# Shaping a minibinder for a PadR family regulator

The target is a PadR family transcriptional regulator, or possibly one domain of it: MVKPSQRLLDSVTKNNLWFYILSLLSKKDMYPYEIRDKIKKIFGFEPGNVTAYFVLYRLEKSGYVKSGKTLKKGGPERKYYKITEKGKNELKKGKEILRKTIEKRMI

The starting design is an 88-residue minibinder: MSNMEKLKELLEEMKESGPKGVVKIFIRFGKMTDKIADEYGIDGEEIAEILMKILQEYEGDHEKFVEQLEKVVDLVERKVEEKKAEQQ

Predicted complex (target, then binder):
């Protein structure tokens, strides 16, 4: 049985991967491997490879990010992602939700 | 071959792939559910949320994972049949 505190940690980290992805992409365009690496290094949790790809797919389908491709001579295409204006607005909403949740409104 | 039949083939492929192969097939599976949803005017986001929960709860139990995805196939098929009935 997963401890309640671990369930909370999962809820604010890997179950809301979109938030961390949008946060990273708001700073620069990235490839999926860069996103996974930076989430581990900066936020201290390691998203699964498939989970990261699926979240990116959903974000793109919903218009929060868009992808581009880099063509390399003689090599495979590599898909990178960039945040859209819709994505920036959603990130702002997410930050506000977390701020309000932790910082009780004393008014 | 219909997109519904393609979805069922992807499920069988996942059954046969074992734990190492399943992840690549899962992405194709998820994309196919969206394709079916778009085709029939079904809410693809509801299906995607179920798929995300299944994926995030995956602890390496391949049989359980496949069983949960089989239930998604049943759900998609039921919604398709409901939409067909609404059209006529």

The site is mostly helical. Target residues N15, N49, V50, T51, Y53, F54, V55, Y57, R58 and K61 lie in helices, with G48 in a loop and K79 in a strand.

All structures and outcomes here come from computation, with nothing measured in an experiment. Each mutant is built on the best design so far, called the baseline, and compared with it. The first baseline is the starting design, which cannot be placed reliably on the target.

## 1. G30->A/L55->E

What happens with alanine in helix 2 and glutamate in helix 3?

Result: The modelled interface improves, and this mutant becomes the baseline. A defined pose appears, with binder A30 against target F54. Binder E55 rests on target G48, V50 and T51, hydrogen bonding to the backbone of the last two and to the T51 side chain. Alanine may steady its helix while glutamate supplies an anchor, but their contributions cannot be separated.

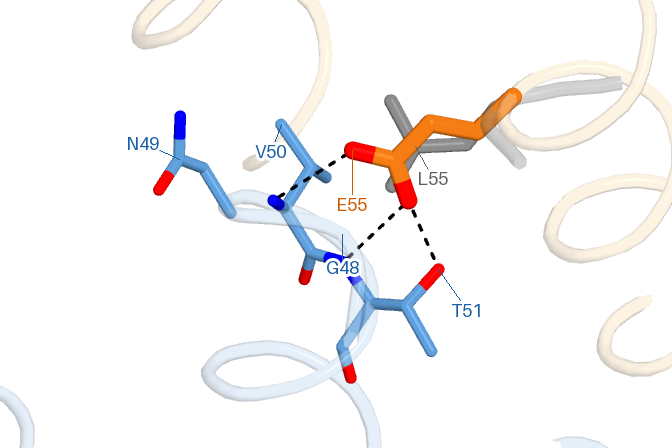
L55->E, with the old binder overlaid on the new pose, the old side chain gray, the new one orange, and target G48, N49, V50 and T51 blue. Dashes in these pictures mark polar contacts in a single prediction; the text goes by what most predictions agree on, which may be fewer bonds.

## 2. F26->H/K31->Y

How does helix 2 respond to histidine and tyrosine?

Result: The prediction is about level, so the baseline stays. Binder F26 had touched target V50, and binder K31 target Y57. The mutant sits differently: H26 has no lasting partner, while Y31 lies against target K14 and hydrogen bonds to its backbone.

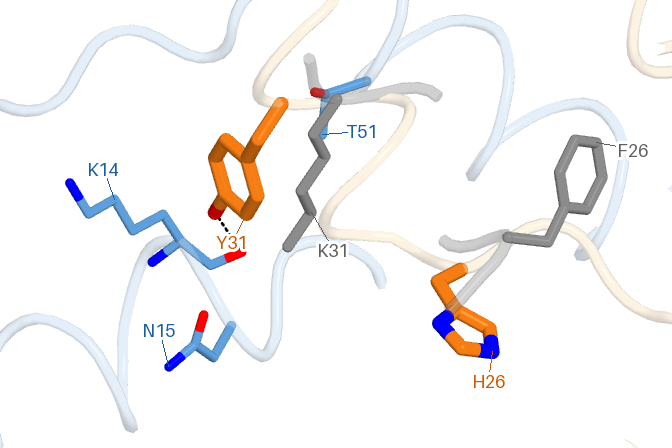
F26->H/K31->Y with target K14, N15 and T51, the old binder overlaid on the new pose.

## 3. E55->L/V66->I/D74->E

What if leucine returns to helix 3, alongside two conservative substitutions in helix 4?

Result: This mutant comes out ahead in the prediction and is carried forward. Binder L55 trades glutamate's hydrogen bonds for nonpolar contact with target V50 and F54. Binder F26, I27 and M52 also gain contact with F54, while A48 loses it. Binder I27 leaves target V50, and D34 loses its salt bridge to target K61.

Positions 66 and 74 have no stable target contact before or after, so better burial of target F54 is a plausible explanation.

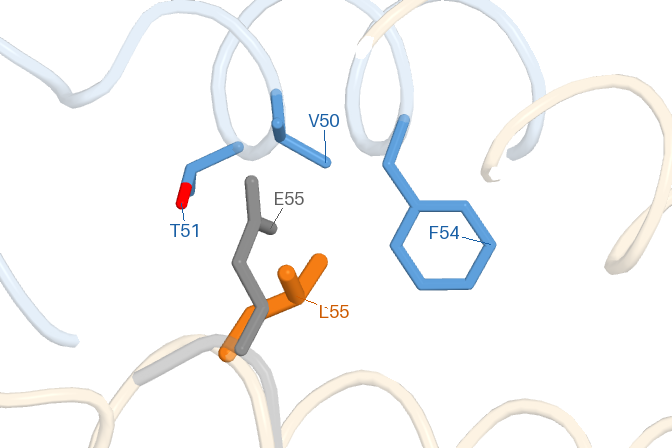
E55->L with target V50, T51 and F54, the old binder overlaid on the new pose.

## 4. A30->P/D34->N

What do proline and asparagine do in helix 2?

Result: The modelled interface deteriorates sharply, and no reliable pose remains. In the baseline, A30 meets target F54, while D34 hydrogen bonds to target Y57 and rests against Y57 and K61. Proline lacks the backbone NH that a helix needs, making it the likelier culprit, though neither substitution is tested alone.

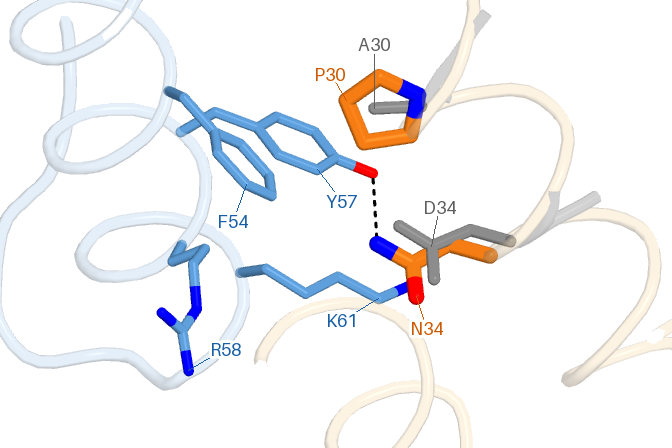
A30->P/D34->N with target F54, Y57, R58 and K61.

## 5. K31->F/Q56->H

How do aromatic rings fare at these positions in helices 2 and 3?

Result: The pair is expected to hurt badly. Binder K31 had leaned on target Y57, and Q56 on target N15, but the mutant cannot be placed with confidence. Rigid rings may fit less easily than the flexible polar side chains they replace.

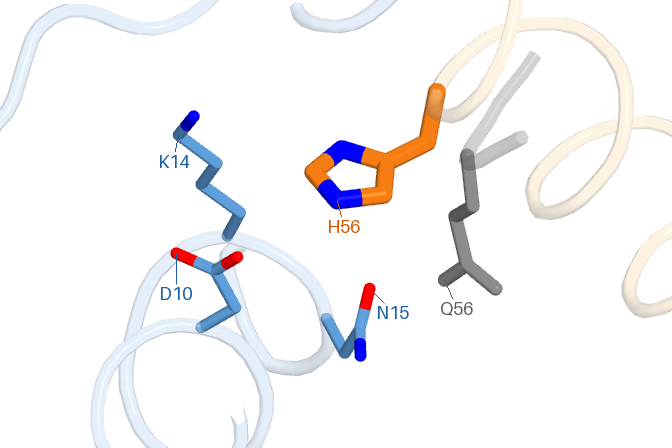
Q56->H with target D10, K14 and N15.

## 6. D38->E/E57->K

What follows from a longer acid in helix 2 and a charge reversal in helix 3?

Result: The modelled interface improves greatly, giving a new baseline. Binder D38 only grazed target K61, and E38 has no steady partner. Neither does binder position 57, before or after.

Elsewhere, binder V23 gains contact with target Y53, and E59 with target G48. Binder Q56 loses its packing against target N15, and K31 approaches the like-charged target K79. The substituted residues' own contacts do not explain the gain.

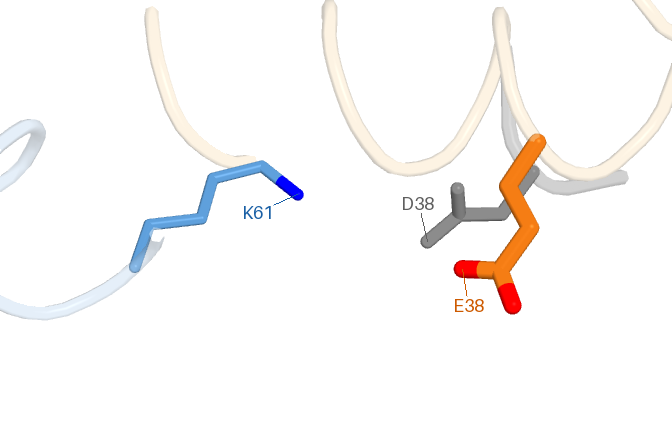
D38->E with target K61.

## 7. F26->K/I27->V/E59->D

What about lysine and valine in helix 2, plus a shorter acid in the loop after helix 3?

Result: The mutant falls far behind in the prediction. K26 keeps target V50 but loses F54, and V27 only brushes target V50 and Y53. Binder L55 also loses F54, although D34 gains a salt bridge to target K61.

Binder E59 had hydrogen bonded to the backbone of target N49, V50 and T51 and to the T51 side chain. D59 holds none of these, perhaps because it is one carbon shorter.

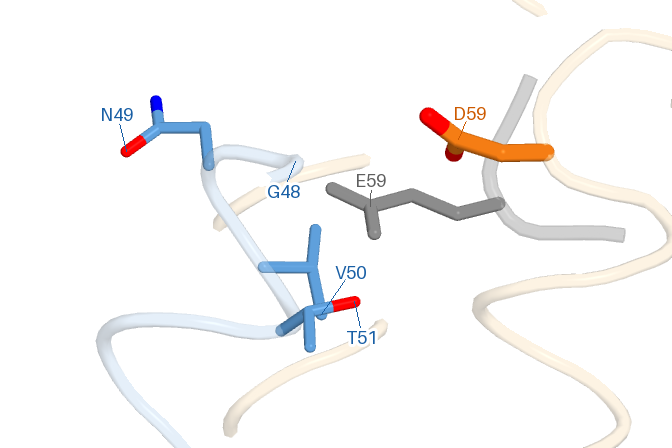
E59->D with target G48, N49, V50 and T51.

## 8. L55->S/E59->L

What if helix 3 loses a leucine and the loop gains one?

Result: A large deterioration is predicted. Small, polar S55 only skims target V50 and T51 and no longer covers F54. L59 touches target V50, but its side chain cannot hydrogen bond. Binder V23 and F26 also lose target Y53 and F54, respectively.

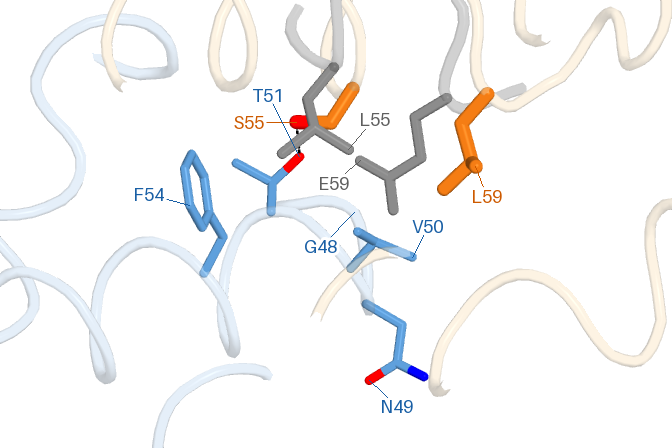
L55->S/E59->L with target G48, N49, V50, T51 and F54.

## 9. N3->Y/E16->K

How do a ring and a reversed charge affect helix 1?

Result: The modelled interface holds steady, and the baseline is kept. Neither position engages the target consistently, before or after.

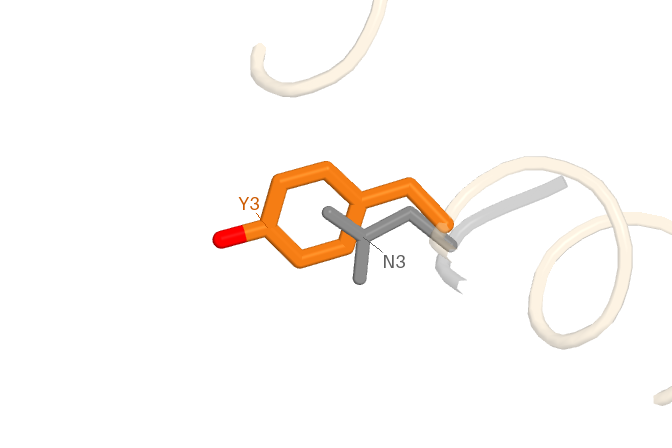
N3->Y, with no target residue close enough to draw.

## 10. R28->D/F65->L

What comes of reversing a charge in helix 2 and removing a ring from helix 4?

Result: The prediction is essentially a tie, and neither substitution is kept. Both positions lack stable target contacts, even though position 28 belongs to an interface helix.

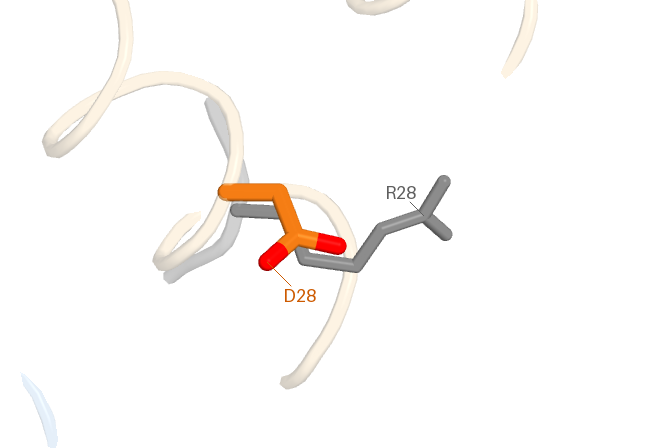
R28->D, with no target residue near enough to show.

## 11. R28->D/Q87->N

And if that reversal is paired with a shorter amide at the end of helix 4?

Result: Little change is expected, so the baseline stands. Old and new side chains alike have no lasting partner on the target.

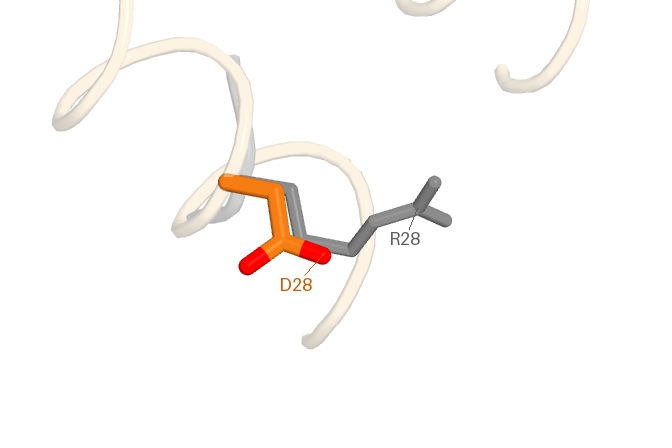
R28->D, with no target residue within drawing range.

## 12. F26->T/L51->R/E59->Y

What do threonine in helix 2, arginine in helix 3 and tyrosine in the loop do together?

Result: They come out far behind in the prediction, with no dependable pose. Binder F26 had covered target V50 and F54, L51 had touched F54, and E59 had supplied the loop's hydrogen bonds. Disrupting any of these could contribute.

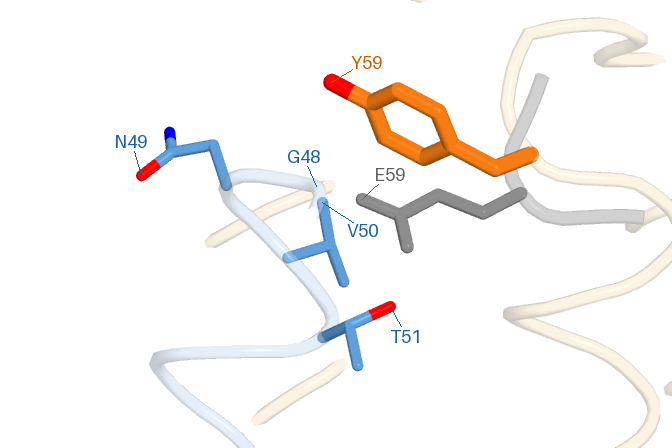
E59->Y with target G48, N49, V50 and T51.

## 13. E16->K/R28->D

How do the charge reversals in helices 1 and 2 combine?

Result: They are expected neither to help nor to hurt, and are not adopted. Net charge is preserved, and neither position holds a target contact.

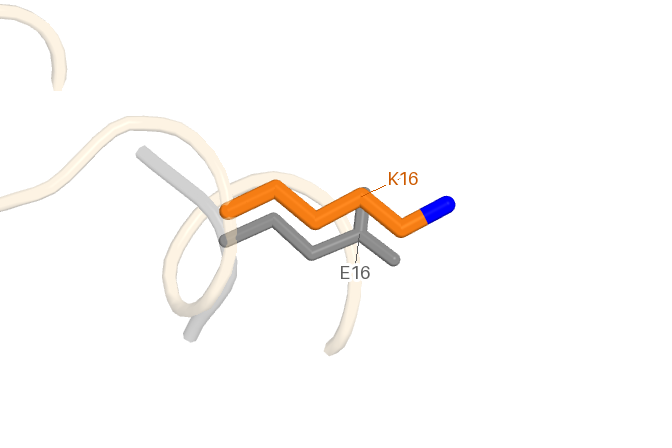
E16->K, with no target residue close enough to appear.

## 14. I27->K/E59->D

What does lysine in helix 2 do alongside aspartate in the loop?

Result: The modelled interface deteriorates severely. Binder I27 had touched target Y53 and F54, whereas K27 keeps only Y53. D59 again loses the loop's hydrogen bonds. Binder K31 is no longer near target K79, but any relief from repulsion appears insufficient.

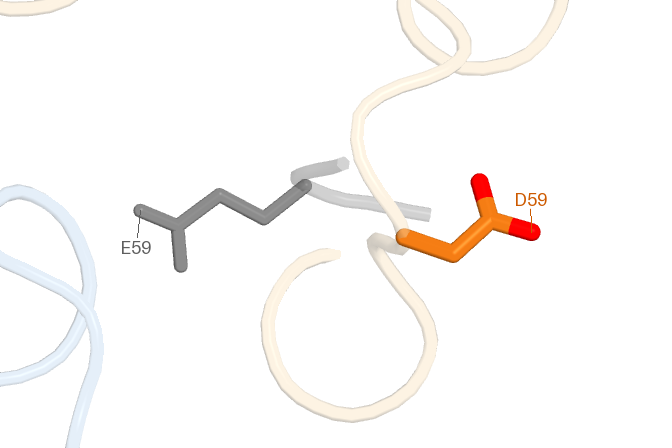
E59->D, with the old binder overlaid on the new pose and no target residue close enough to draw.

## 15. V22->A/L55->E

How does glutamate at 55 fare on this baseline, with a smaller residue in helix 2?

Result: The pair is expected to hurt considerably. A22 loses valine's faint contact with target V50. E55 regains its hydrogen bonds to target V50 and T51 but gives up F54. Binder F26 loses F54 too, and V23 leaves target N49 and Y53.

Contacts from mutant 1 return, pairing binder I27, D34 and A48 with target V50, K61 and F54, respectively. Glutamate here seems to support a workable but less favorable arrangement.

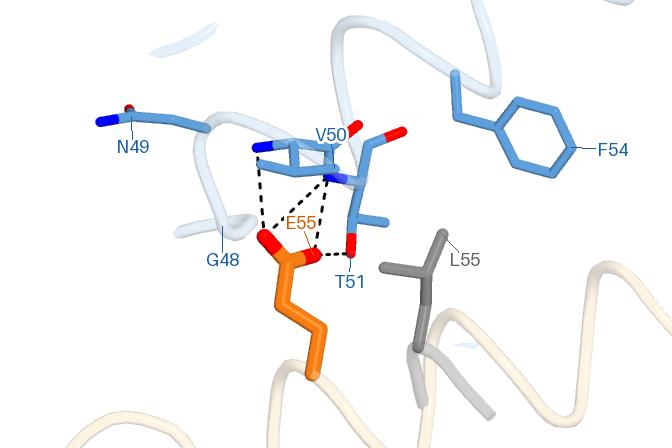
L55->E with target G48, N49, V50, T51 and F54.

## 16. E45->I/A48->G/E59->D

What if isoleucine and glycine enter helix 3 while the loop acid shortens?

Result: The prediction puts this mutant far behind. Binder E45's salt bridge and A48's packing with target R58 both dwindle to glancing contacts, and D59 has no steady partner. Binder V23 loses target N49 and Y53, and F26 loses target V50. New contacts, including a hydrogen bond from Q56 to the target K14 backbone, do not compensate.

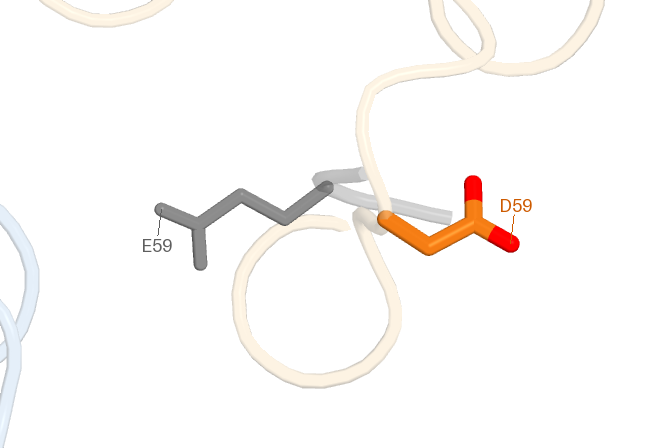
E59->D, with the old binder overlaid on the new pose and no target residue near enough to show.

## 17. V23->L/F26->V/E59->L

What happens when two nonpolar residues in helix 2 change size and the loop takes leucine?

Result: The modelled interface deteriorates greatly. L23 keeps target V50 but loses N49 and Y53. V26 scarcely reaches V50 and misses target F54, while L59 touches V50 without hydrogen bonding. Binder Q56 again finds the target K14 backbone. Shape seems to matter as well as hydrophobicity, though losing E59 could account for much of the drop.

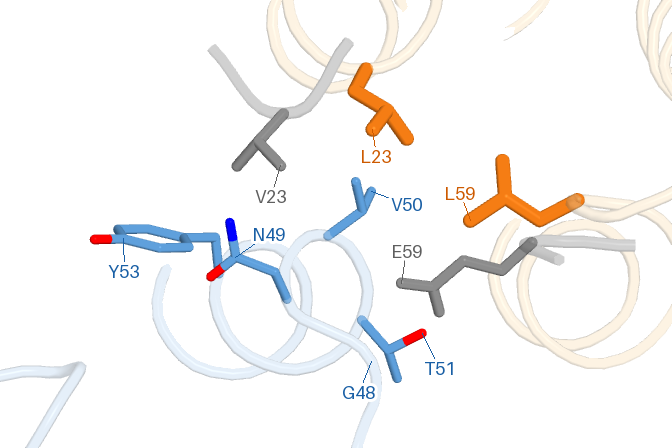
V23->L/E59->L with target G48, N49, V50, T51 and Y53.

## 18. N3->Y/E13->L/H62->F

What is the effect of more hydrophobic side chains in helices 1 and 4?

Result: The mutant draws roughly level in the prediction, leaving the baseline in place. None of these positions makes sustained contact with the target in either design.

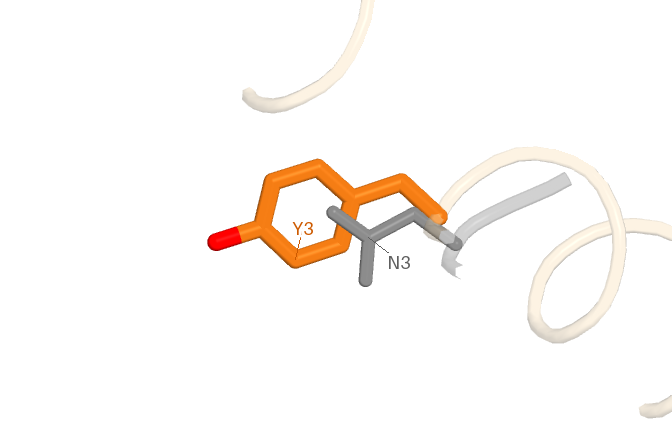
N3->Y, with no target residue in drawing range.

## What this target wants from a binder

The best design is mutant 6: MSNMEKLKELLEEMKESGPKGVVKIFIRFAKMTDKIAEEYGIDGEEIAEILMKILQKYEGDHEKFIEQLEKVVELVERKVEEKKAEQQ

It carries G30->A/D38->E/E57->K/V66->I/D74->E, with the original leucine restored at 55. Its interface is confidently modelled, and it comes out far ahead of the start in the prediction.

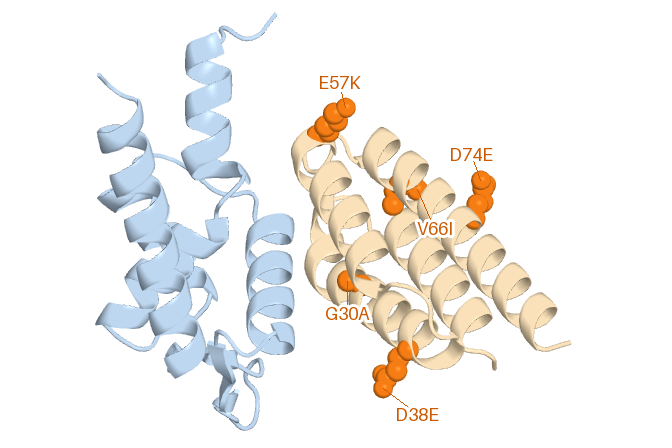
The final complex, with the target pale blue, the binder pale orange, and side chains that differ from the start as orange spheres.

The predictions favor a nonpolar surface around target V50, Y53 and especially F54. Binder V23, F26, I27 and a small A30 supply it from helix 2, and L51, M52 and L55 from helix 3.

They also favor glutamate at binder position 59. It meets the start of a target helix, where exposed backbone NH groups suit a carboxylate. Every mutant with aspartate, leucine or tyrosine there falls far behind, though each carries other substitutions too.

Polar contacts complete the modelled interface. Binder E45 and E49 form salt bridges with target R58, D34 hydrogen bonds to target Y57, K31 lies against that same ring, and Q56 hydrogen bonds to target N15.

The combinations tried argue against proline in helix 2, rings at both 31 and 56, and smaller or charged residues in the nonpolar patch. Substitutions without target contacts usually change little, but D38->E/E57->K is a large exception, and the predictions favor keeping that pair.